# Engineering a minibinder against a Cycloclasticus dioxygenase subunit

The target was the beta subunit of an aromatic-ring-hydroxylating dioxygenase from Cycloclasticus.

Target sequence: MARKQKIAPVGKDTDMQTAYRIERFLAAEARVLDEERYDDWLTMLDENIAYKMPIPMNTYRRNRLGKSSICETMIYDENFEKLKQRAAREDTGMVWLNDPATHHVRTVTNIESFCTDEASVYDVRSKFTLLRARRDKDHISHTGTRKDLLRDTGDGLKLVARTVFLPARVIVDKNLNMFF

Starting binder sequence: DDVEKETYEFDKTDDGYPFTLLVEVYFYKKSGYYDVDIYVYEGKDEAEYGFEDLDKDFAKSRLNNLRKN

Co-folded model of the target and the binder:
Amino acid sequence: MARKQKIAPVGKDTDMQTAYRIERFLAAEARVLDEERYDDWLTMLDENIAYKMPIPMNTYRRNRLGKSSICETMIYDENFEKLKQRAAREDTGMVWLNDPATHHVRTVTNIESFCTDEASVYDVRSKFTLLRARRDKDHISHTGTRKDLLRDTGDGLKLVARTVFLPARVIVDKNLNMFF
Amino acid sequence: DDVEKETYEFDKTDDGYPFTLLVEVYFYKKSGYYDVDIYVYEGKDEAEYGFEDLDKDFAKSRLNNLRKN
Repeated sequence: MARKQKIAPVGKDTDMQTAYRIERFLAAEARVLDEERYDDWLTMLDENIAYKMPIPMNTYRRNRLGKSSICETMIYDENFEKLKQRAAREDTGMVWLNDPATHHVRTVTNIESFCTDEASVYDVRSKFTLLRARRDKDHISHTGTRKDLLRDTGDGLKLVARTVFLPARVIVDKNLNMFF
Repeated sequence: DDVEKETYEFDKTDDGYPFTLLVEVYFYKKSGYYDVDIYVYEGKDEAEYGFEDLDKDFAKSRLNNLRKN
């Protein structure tokens, strides 16, 4: 039987304190990535993280045809070690990547958090916009959604899974080697 | 610069809906860098995604992800 990755129905809302902790976690992650603090970002990840991004498909057509499954062809299908290698590449600070004033601004909004069958694991949905700005003209923005699993380890929250969905026709930016 | 190019074409089906991936892998001999360009054809809709995969292992991993299924 072919297993299709579907967006499961959501569970019960997390309580208010847990929802606040999750919002702060996501805000801190965005800040850490914007500040290019990749070693700090890696500490926010579970060692068994699954980080995925399927091929962006035409969502309008698929919705019109009644299809709700996630495309199995993946642009990203990363584990912790691959993410660590990508982060190390960014940390080299290759002058042309950071020169002169390439900046990233991540906005995370519309955060929803739900309980799962496992008491310490939360299903988190969010919207994001990642702006990459270069000096005085080149602005490229990616907007999408994320489906996350966060685990409370007792020492804080960790990201265990992230699936990133970009809208179809992401054709302006020819380099999608970014952390969403 | 001396550039080697390989092209791969994958015919895919997702929930019965067909689409085609055209993947171009460039190797720049002097720098040792790889670029992977992905073209997705879904009817009239076409999208292009690019990745600067600084070494062979990243480029190979990208290609393997796209070849699956």

All structures and effects described here were computed, and none was measured experimentally.

## The helix and the loops

The first mutant, D15→W + F58→W, left predicted affinity about the same. In a binder loop, D15 had hydrogen-bonded to target K67 and S69, whereas tryptophan found no lasting partner. On the binder helix, F58 had rested against target Q85 and R86, and the larger ring lay against K82 and R86. Binder D14 also lost its salt bridge to target R62, while binder Y17 gained contacts with target C71 and E72. Gains may have offset losses, and the starting sequence remained the best design so far.

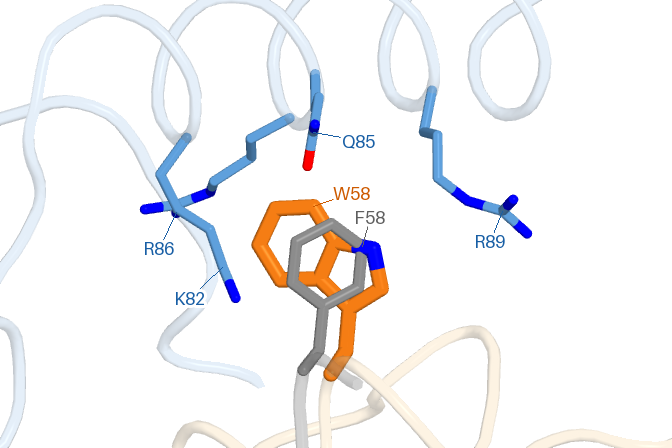
F58→W beside target K82, Q85, R86 and R89, with the old side chain in gray, the new one in orange and target residues in blue. The close-ups each come from a single predicted structure, whose polar contacts are dashed; the text counts only contacts that most of the models share.

The loop swap G43→W made no appreciable difference to the modelled interaction. Glycine had made no consistent contact, and tryptophan reached target R61, whose flat guanidinium group can suit an aromatic ring. Other contacts formed too, but binder E48 lost its salt bridge to target K174. With no net benefit, the swap was dropped.

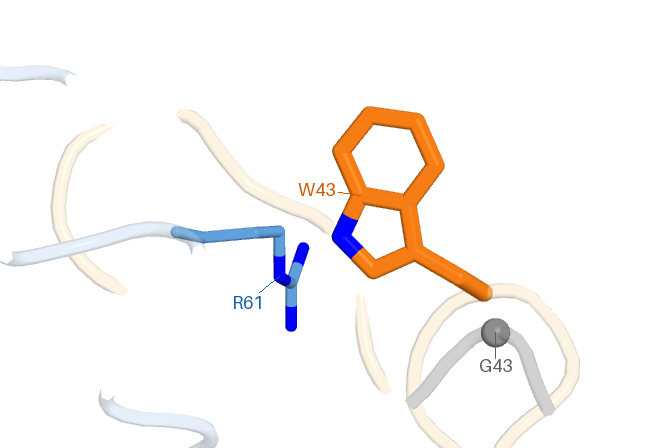
G43→W shown with target R61.

With S61→A, on the helix, predicted binding held level. Removing the hydroxyl removed a hydrogen bond to target K82, which alanine only grazed, although binder F58 now met that lysine. The hydrogen bond apparently contributed little or was compensated. Serine stayed.

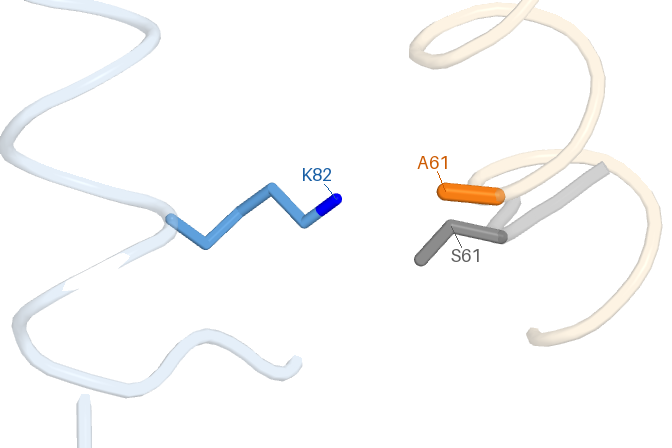
S61→A shown with target K82.

## The fourth strand and its surroundings

The mutant K12→R + G50→V was predicted neither to boost nor to diminish binding. Position 12, in the first strand, only skimmed target T73 with either side chain. In the fourth strand, G50 had formed backbone hydrogen bonds with target K174 and L176. Valine preserved the bond to L176 and leaned against K174, so the site seemed to have room for a side chain. Neither swap was retained.

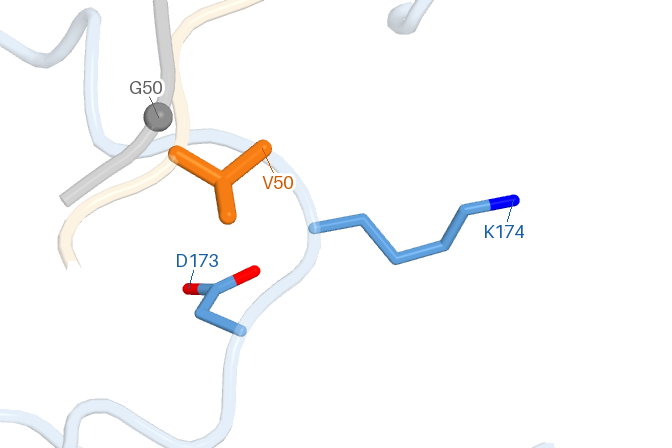
G50→V beside target D173 and K174.

Predicted affinity was also essentially unchanged by E46→D + E48→I, both in the fourth strand. Position 46 remained at the fringe of the interface. Isoleucine gave up the salt bridge from E48 to target K174 and only brushed target R169, I171 and V172. A new salt bridge between binder E42 and target R169 may have compensated, and the pair was set aside.

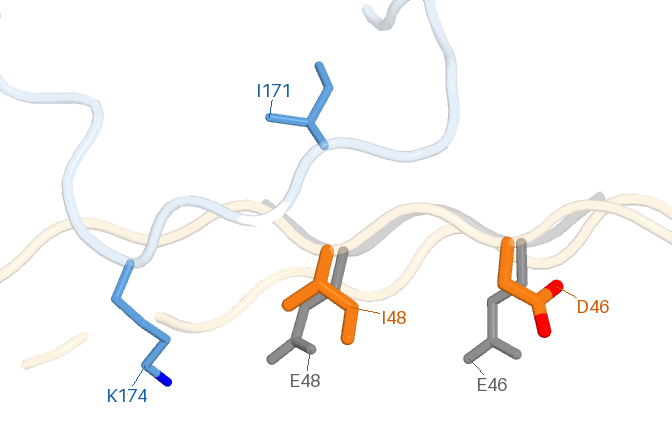
E46→D + E48→I with target I171 and K174.

After D45→S + D53→F, near opposite ends of that strand, the modelled interface was no better and no worse. Serine lost the salt bridges that D45 had made with target R61 and R169. Where D53 had been only marginally involved, phenylalanine reached target L97 and its backbone hydrogen-bonded to target R89. Trading charged contacts for a hydrophobic one appeared to break even, and neither swap was kept.

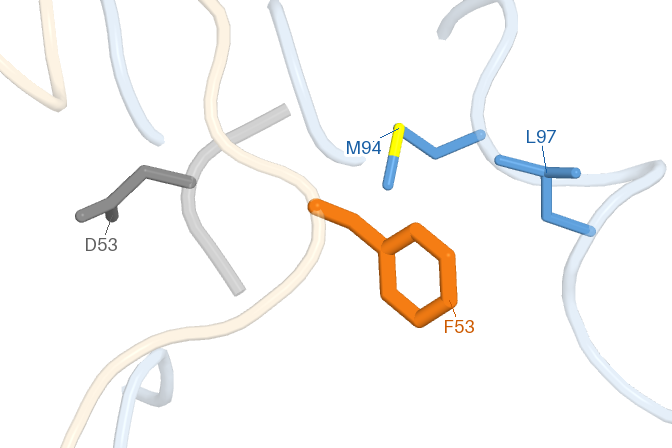
D53→F near target M94 and L97, with the old binder superimposed on the new pose.

Combining L54→K + F58→Y gave a modelled interaction of similar strength. Leucine, in the fourth strand, had lain against target R89. Lysine scarcely reached it, as might be expected of two positive side chains. On the helix, tyrosine contacted target R86 and R89 and hydrogen-bonded to the R86 backbone, perhaps making up the difference. The starting sequence was still the best design so far.

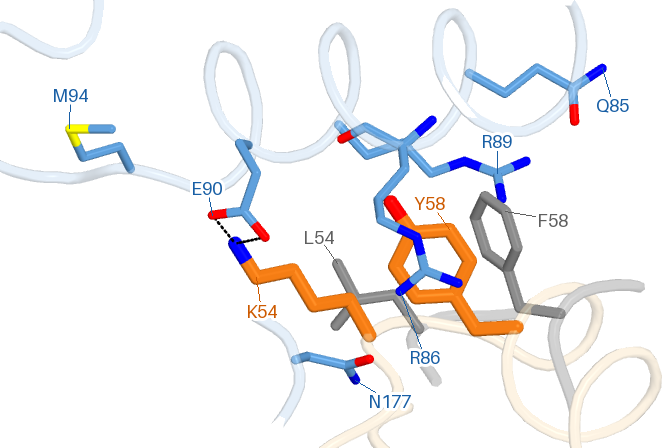
L54→K + F58→Y among target residues including Q85, R86, R89 and N177.

## The middle strands and the end of the helix

For Y33→F + L66→K, predicted affinity was far lower. Y33, in the third strand, had only glancing contact with target M94 and W96, while L66, late in the helix, had sat against target I55. The mutant could not be placed reliably on the target, so its contacts were unknown, and it was discarded. A charge beside hydrophobic I55 was a plausible cause, but the paired swaps did not separate this from loss of the tyrosine hydroxyl.

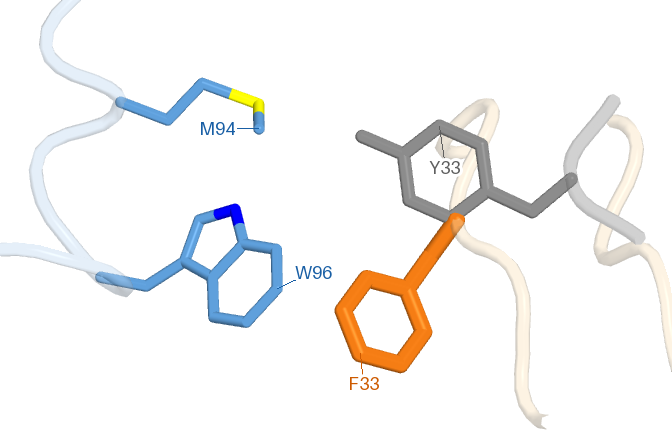
Y33→F near target M94 and W96, with the mutant superimposed on the earlier design's pose.

The second-strand swap L21→Q had little effect on predicted binding. Leucine had lightly touched target I55 and T73, and glutamine stayed at the edge of I55. Nearby, binder F19 lost contact with target M57 and C71 without an evident penalty. This loosely engaged position seemed to tolerate a polar side chain, but the swap was not adopted.

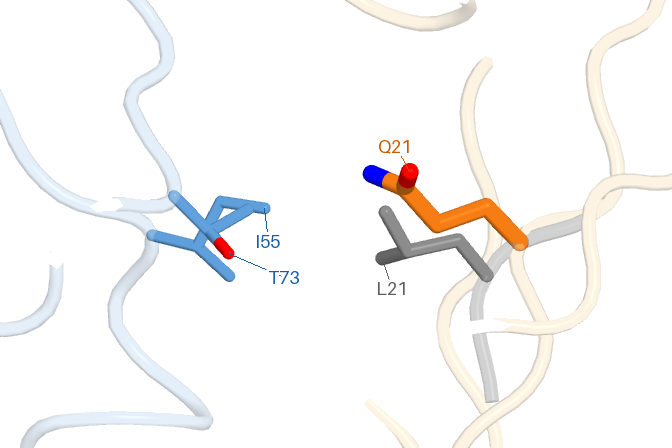
L21→Q beside target I55 and T73.

With L21→Y + E48→L, the modelled interaction stayed about as strong as before. Tyrosine made fuller contact with target I55 and T73, while leucine forfeited the salt bridge to target K174 and hardly reached I171. Binder D14 also lost its salt bridge to target R62 and approached the like-charged target E72, hydrogen-bonding to its backbone. These changes may have cancelled, and both swaps were left behind.

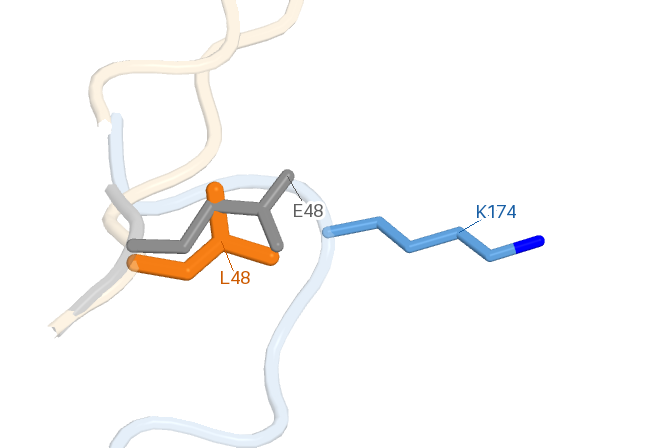
E48→L shown with target K174.

On its own, L66→D was predicted to diminish binding. Leucine had covered target I55, and with aspartate no dependable binding arrangement emerged, so the swap was rejected. Mutants carrying either charge at position 66 had now fared poorly, suggesting that this end of the helix needed a hydrophobic side chain.

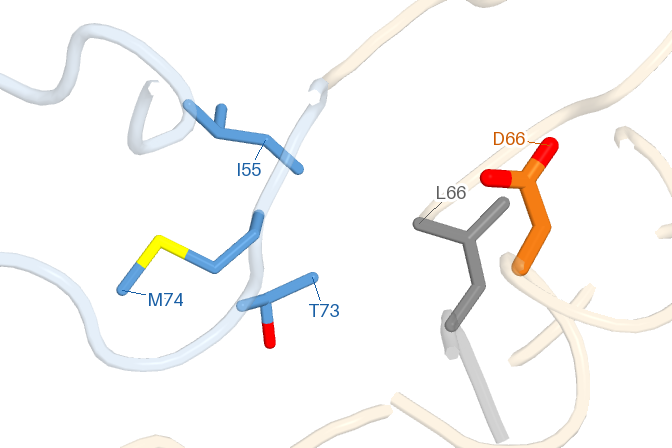
L66→D near target I55, T73 and M74.

## The sheet and the helix face

The modelled interface improved with G50→P + F58→M. Proline kept the backbone hydrogen bond to target L176 and nestled against K174 and L176, although the backbone bond to K174 disappeared. Proline has no amide hydrogen to donate, but its carbonyl can still accept a hydrogen bond, and its ring may have steadied the strand. On the helix, methionine maintained contact with target R86. Elsewhere, binder D53 gained a salt bridge to target R89 and binder E48 lost its own to target K174. Neither swap was tested alone, so the credit belonged to the pair, which became the best design so far.

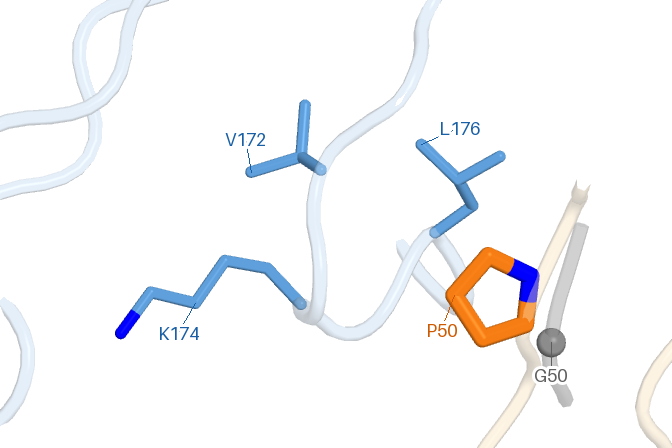
G50→P beside target V172, K174 and L176.

Adding D14→H + D57→E to that design made the modelled interaction stronger. In the first strand, D14 had rested against target C71. Histidine spread across target M57, S69 and C71 and hydrogen-bonded to the S69 backbone, while neighbouring binder D15 regained its hydrogen bond to S69. Helix position 57 went from faint contact with target Q85 to nothing persistent. The contacts pointed to the histidine ring fitting these target loops, though its effect was not isolated. Both swaps were carried forward.

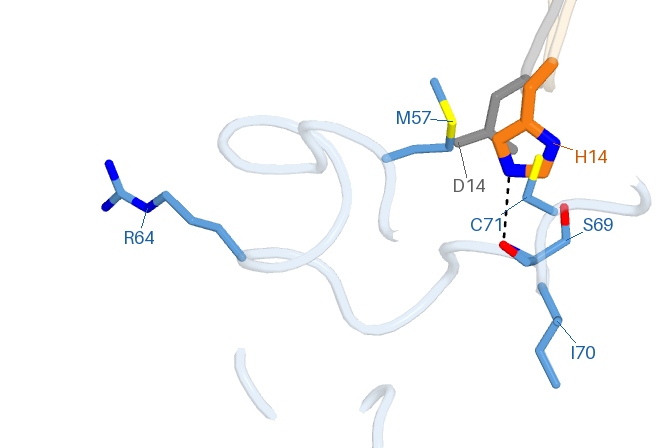
D14→H among target M57, R64, S69, I70 and C71.

The mutant E42→F + N65→H had lower predicted affinity than the best design so far. E42, in the third strand, had touched target M57, hydrogen-bonded to the N58 backbone and formed a salt bridge with R169. Phenylalanine offered only nonpolar contact with target I55 and M57. On the helix, histidine exchanged the hydrogen bond from N65 to the target I75 backbone for bonds to the E72 and M74 backbones. Binder D55 also lost its salt bridge to target R89. The lost charge pairs may have outweighed the new contacts, but either swap could have been responsible, and neither was kept.

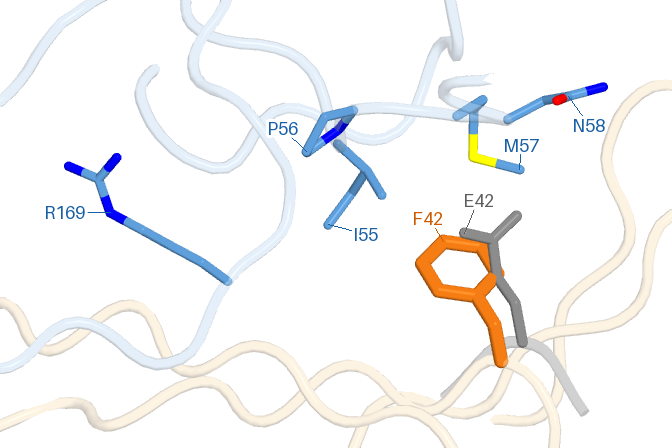
E42→F with target I55, P56, M57, N58 and R169.

The helix swap R62→M was predicted to boost binding greatly. Binder R62 had lain against target Y76 and formed a salt bridge with E78, but it also sat close to the positive target R86. Methionine settled against target I75 and Y76, and binder F51 and Y49 gained contacts with target M53 and V172, respectively. Relief of charge repulsion and a better hydrophobic fit probably outweighed the lost salt bridge. This mutant became the best design so far.

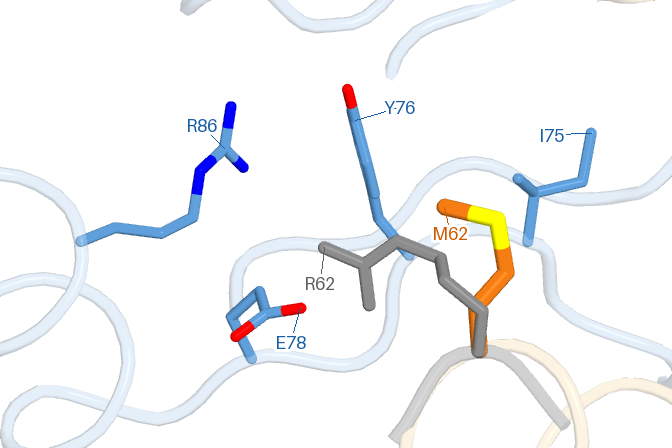
Binder R62→M beside target I75, Y76, E78 and R86.

## An outlying loop and the strand-to-helix junction

With K29→R, the modelled interaction became weaker. Neither side chain in this binder loop made sustained contact with the target. Elsewhere, binder Y49 lost its contact with target V172, but other contacts formed, including salt bridges. The contacts did not explain the result, and lysine was retained.

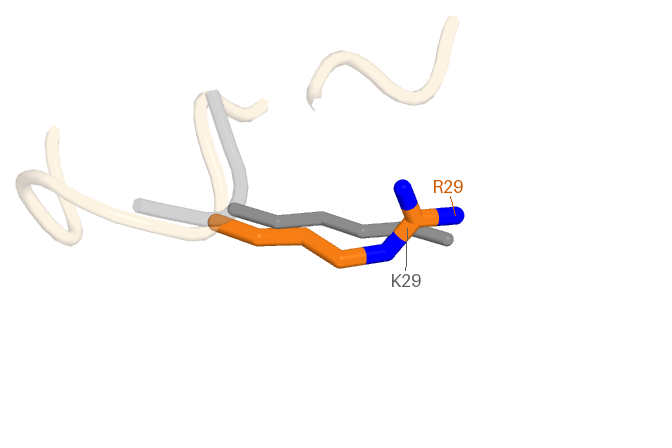
K29→R, with no target residue near enough to be drawn.

The modelled interface deteriorated sharply with E52→Q + E57→A. In the fourth strand, E52 had lain against target N175 and used its backbone to hydrogen-bond with N175 and N177. Glutamine held none of these contacts, the binder shifted on the target, and the salt bridges from binder D45 to target R169 and from binder D55 to target R89 were lost. Helix position 57 had no regular partner before or after. Both swaps removed a negative charge, which may have mattered near the target's basic residues, but their effects could not be separated. The mutant was discarded.

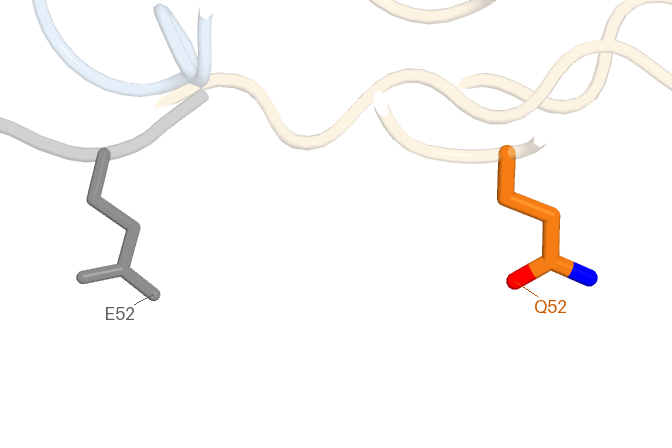
E52→Q, with the old binder superimposed on the new pose and no target residue near enough to be drawn.

## The whole interface

The best design overall carried D14→H + G50→P + D57→E + F58→M + R62→M. Its predicted affinity was far higher than that of the starting binder, and its interface was modelled with confidence.

Final binder sequence: DDVEKETYEFDKTHDGYPFTLLVEVYFYKKSGYYDVDIYVYEGKDEAEYPFEDLDKEMAKSMLNNLRKN

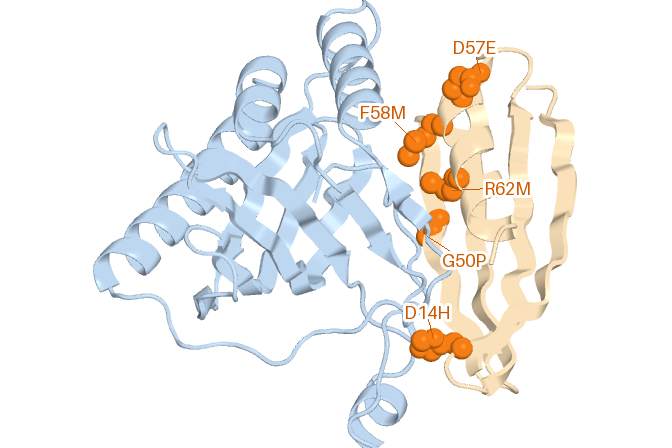
The final complex, with the target in pale blue, the binder in pale orange and side chains that differ from the start as orange spheres.

The predictions favored a binder whose fourth strand ran along target R169 to N177, held by backbone hydrogen bonds from binder E48, P50, E52 and D53. On that strand, aromatic Y49 covered target P56, L166, V170, V172 and L176, while F51 reached target M53, I75 and Y76. On the helix, they favored uncharged, hydrophobic side chains facing target I55, I75 and Y76, with the clearest evidence for methionine at 62 and support for leucine at 66. Proline at 50 with methionine at 58, and histidine at 14 with glutamate at 57, were favored as pairs. Acidic binder residues at 45 and 55 complemented target R169 and R89.

The predictions argued against a charge at binder position 66, arginine at 62 or 29, neutralizing E52 and E57 together, and combining phenylalanine at 42 with histidine at 65. Mutants that placed large aromatic side chains at binder positions 15, 21, 43 or 53 brought no net predicted gain. The largest modelled benefit came instead from matching a side chain to the hydrophobic surface and nearby charges of the target.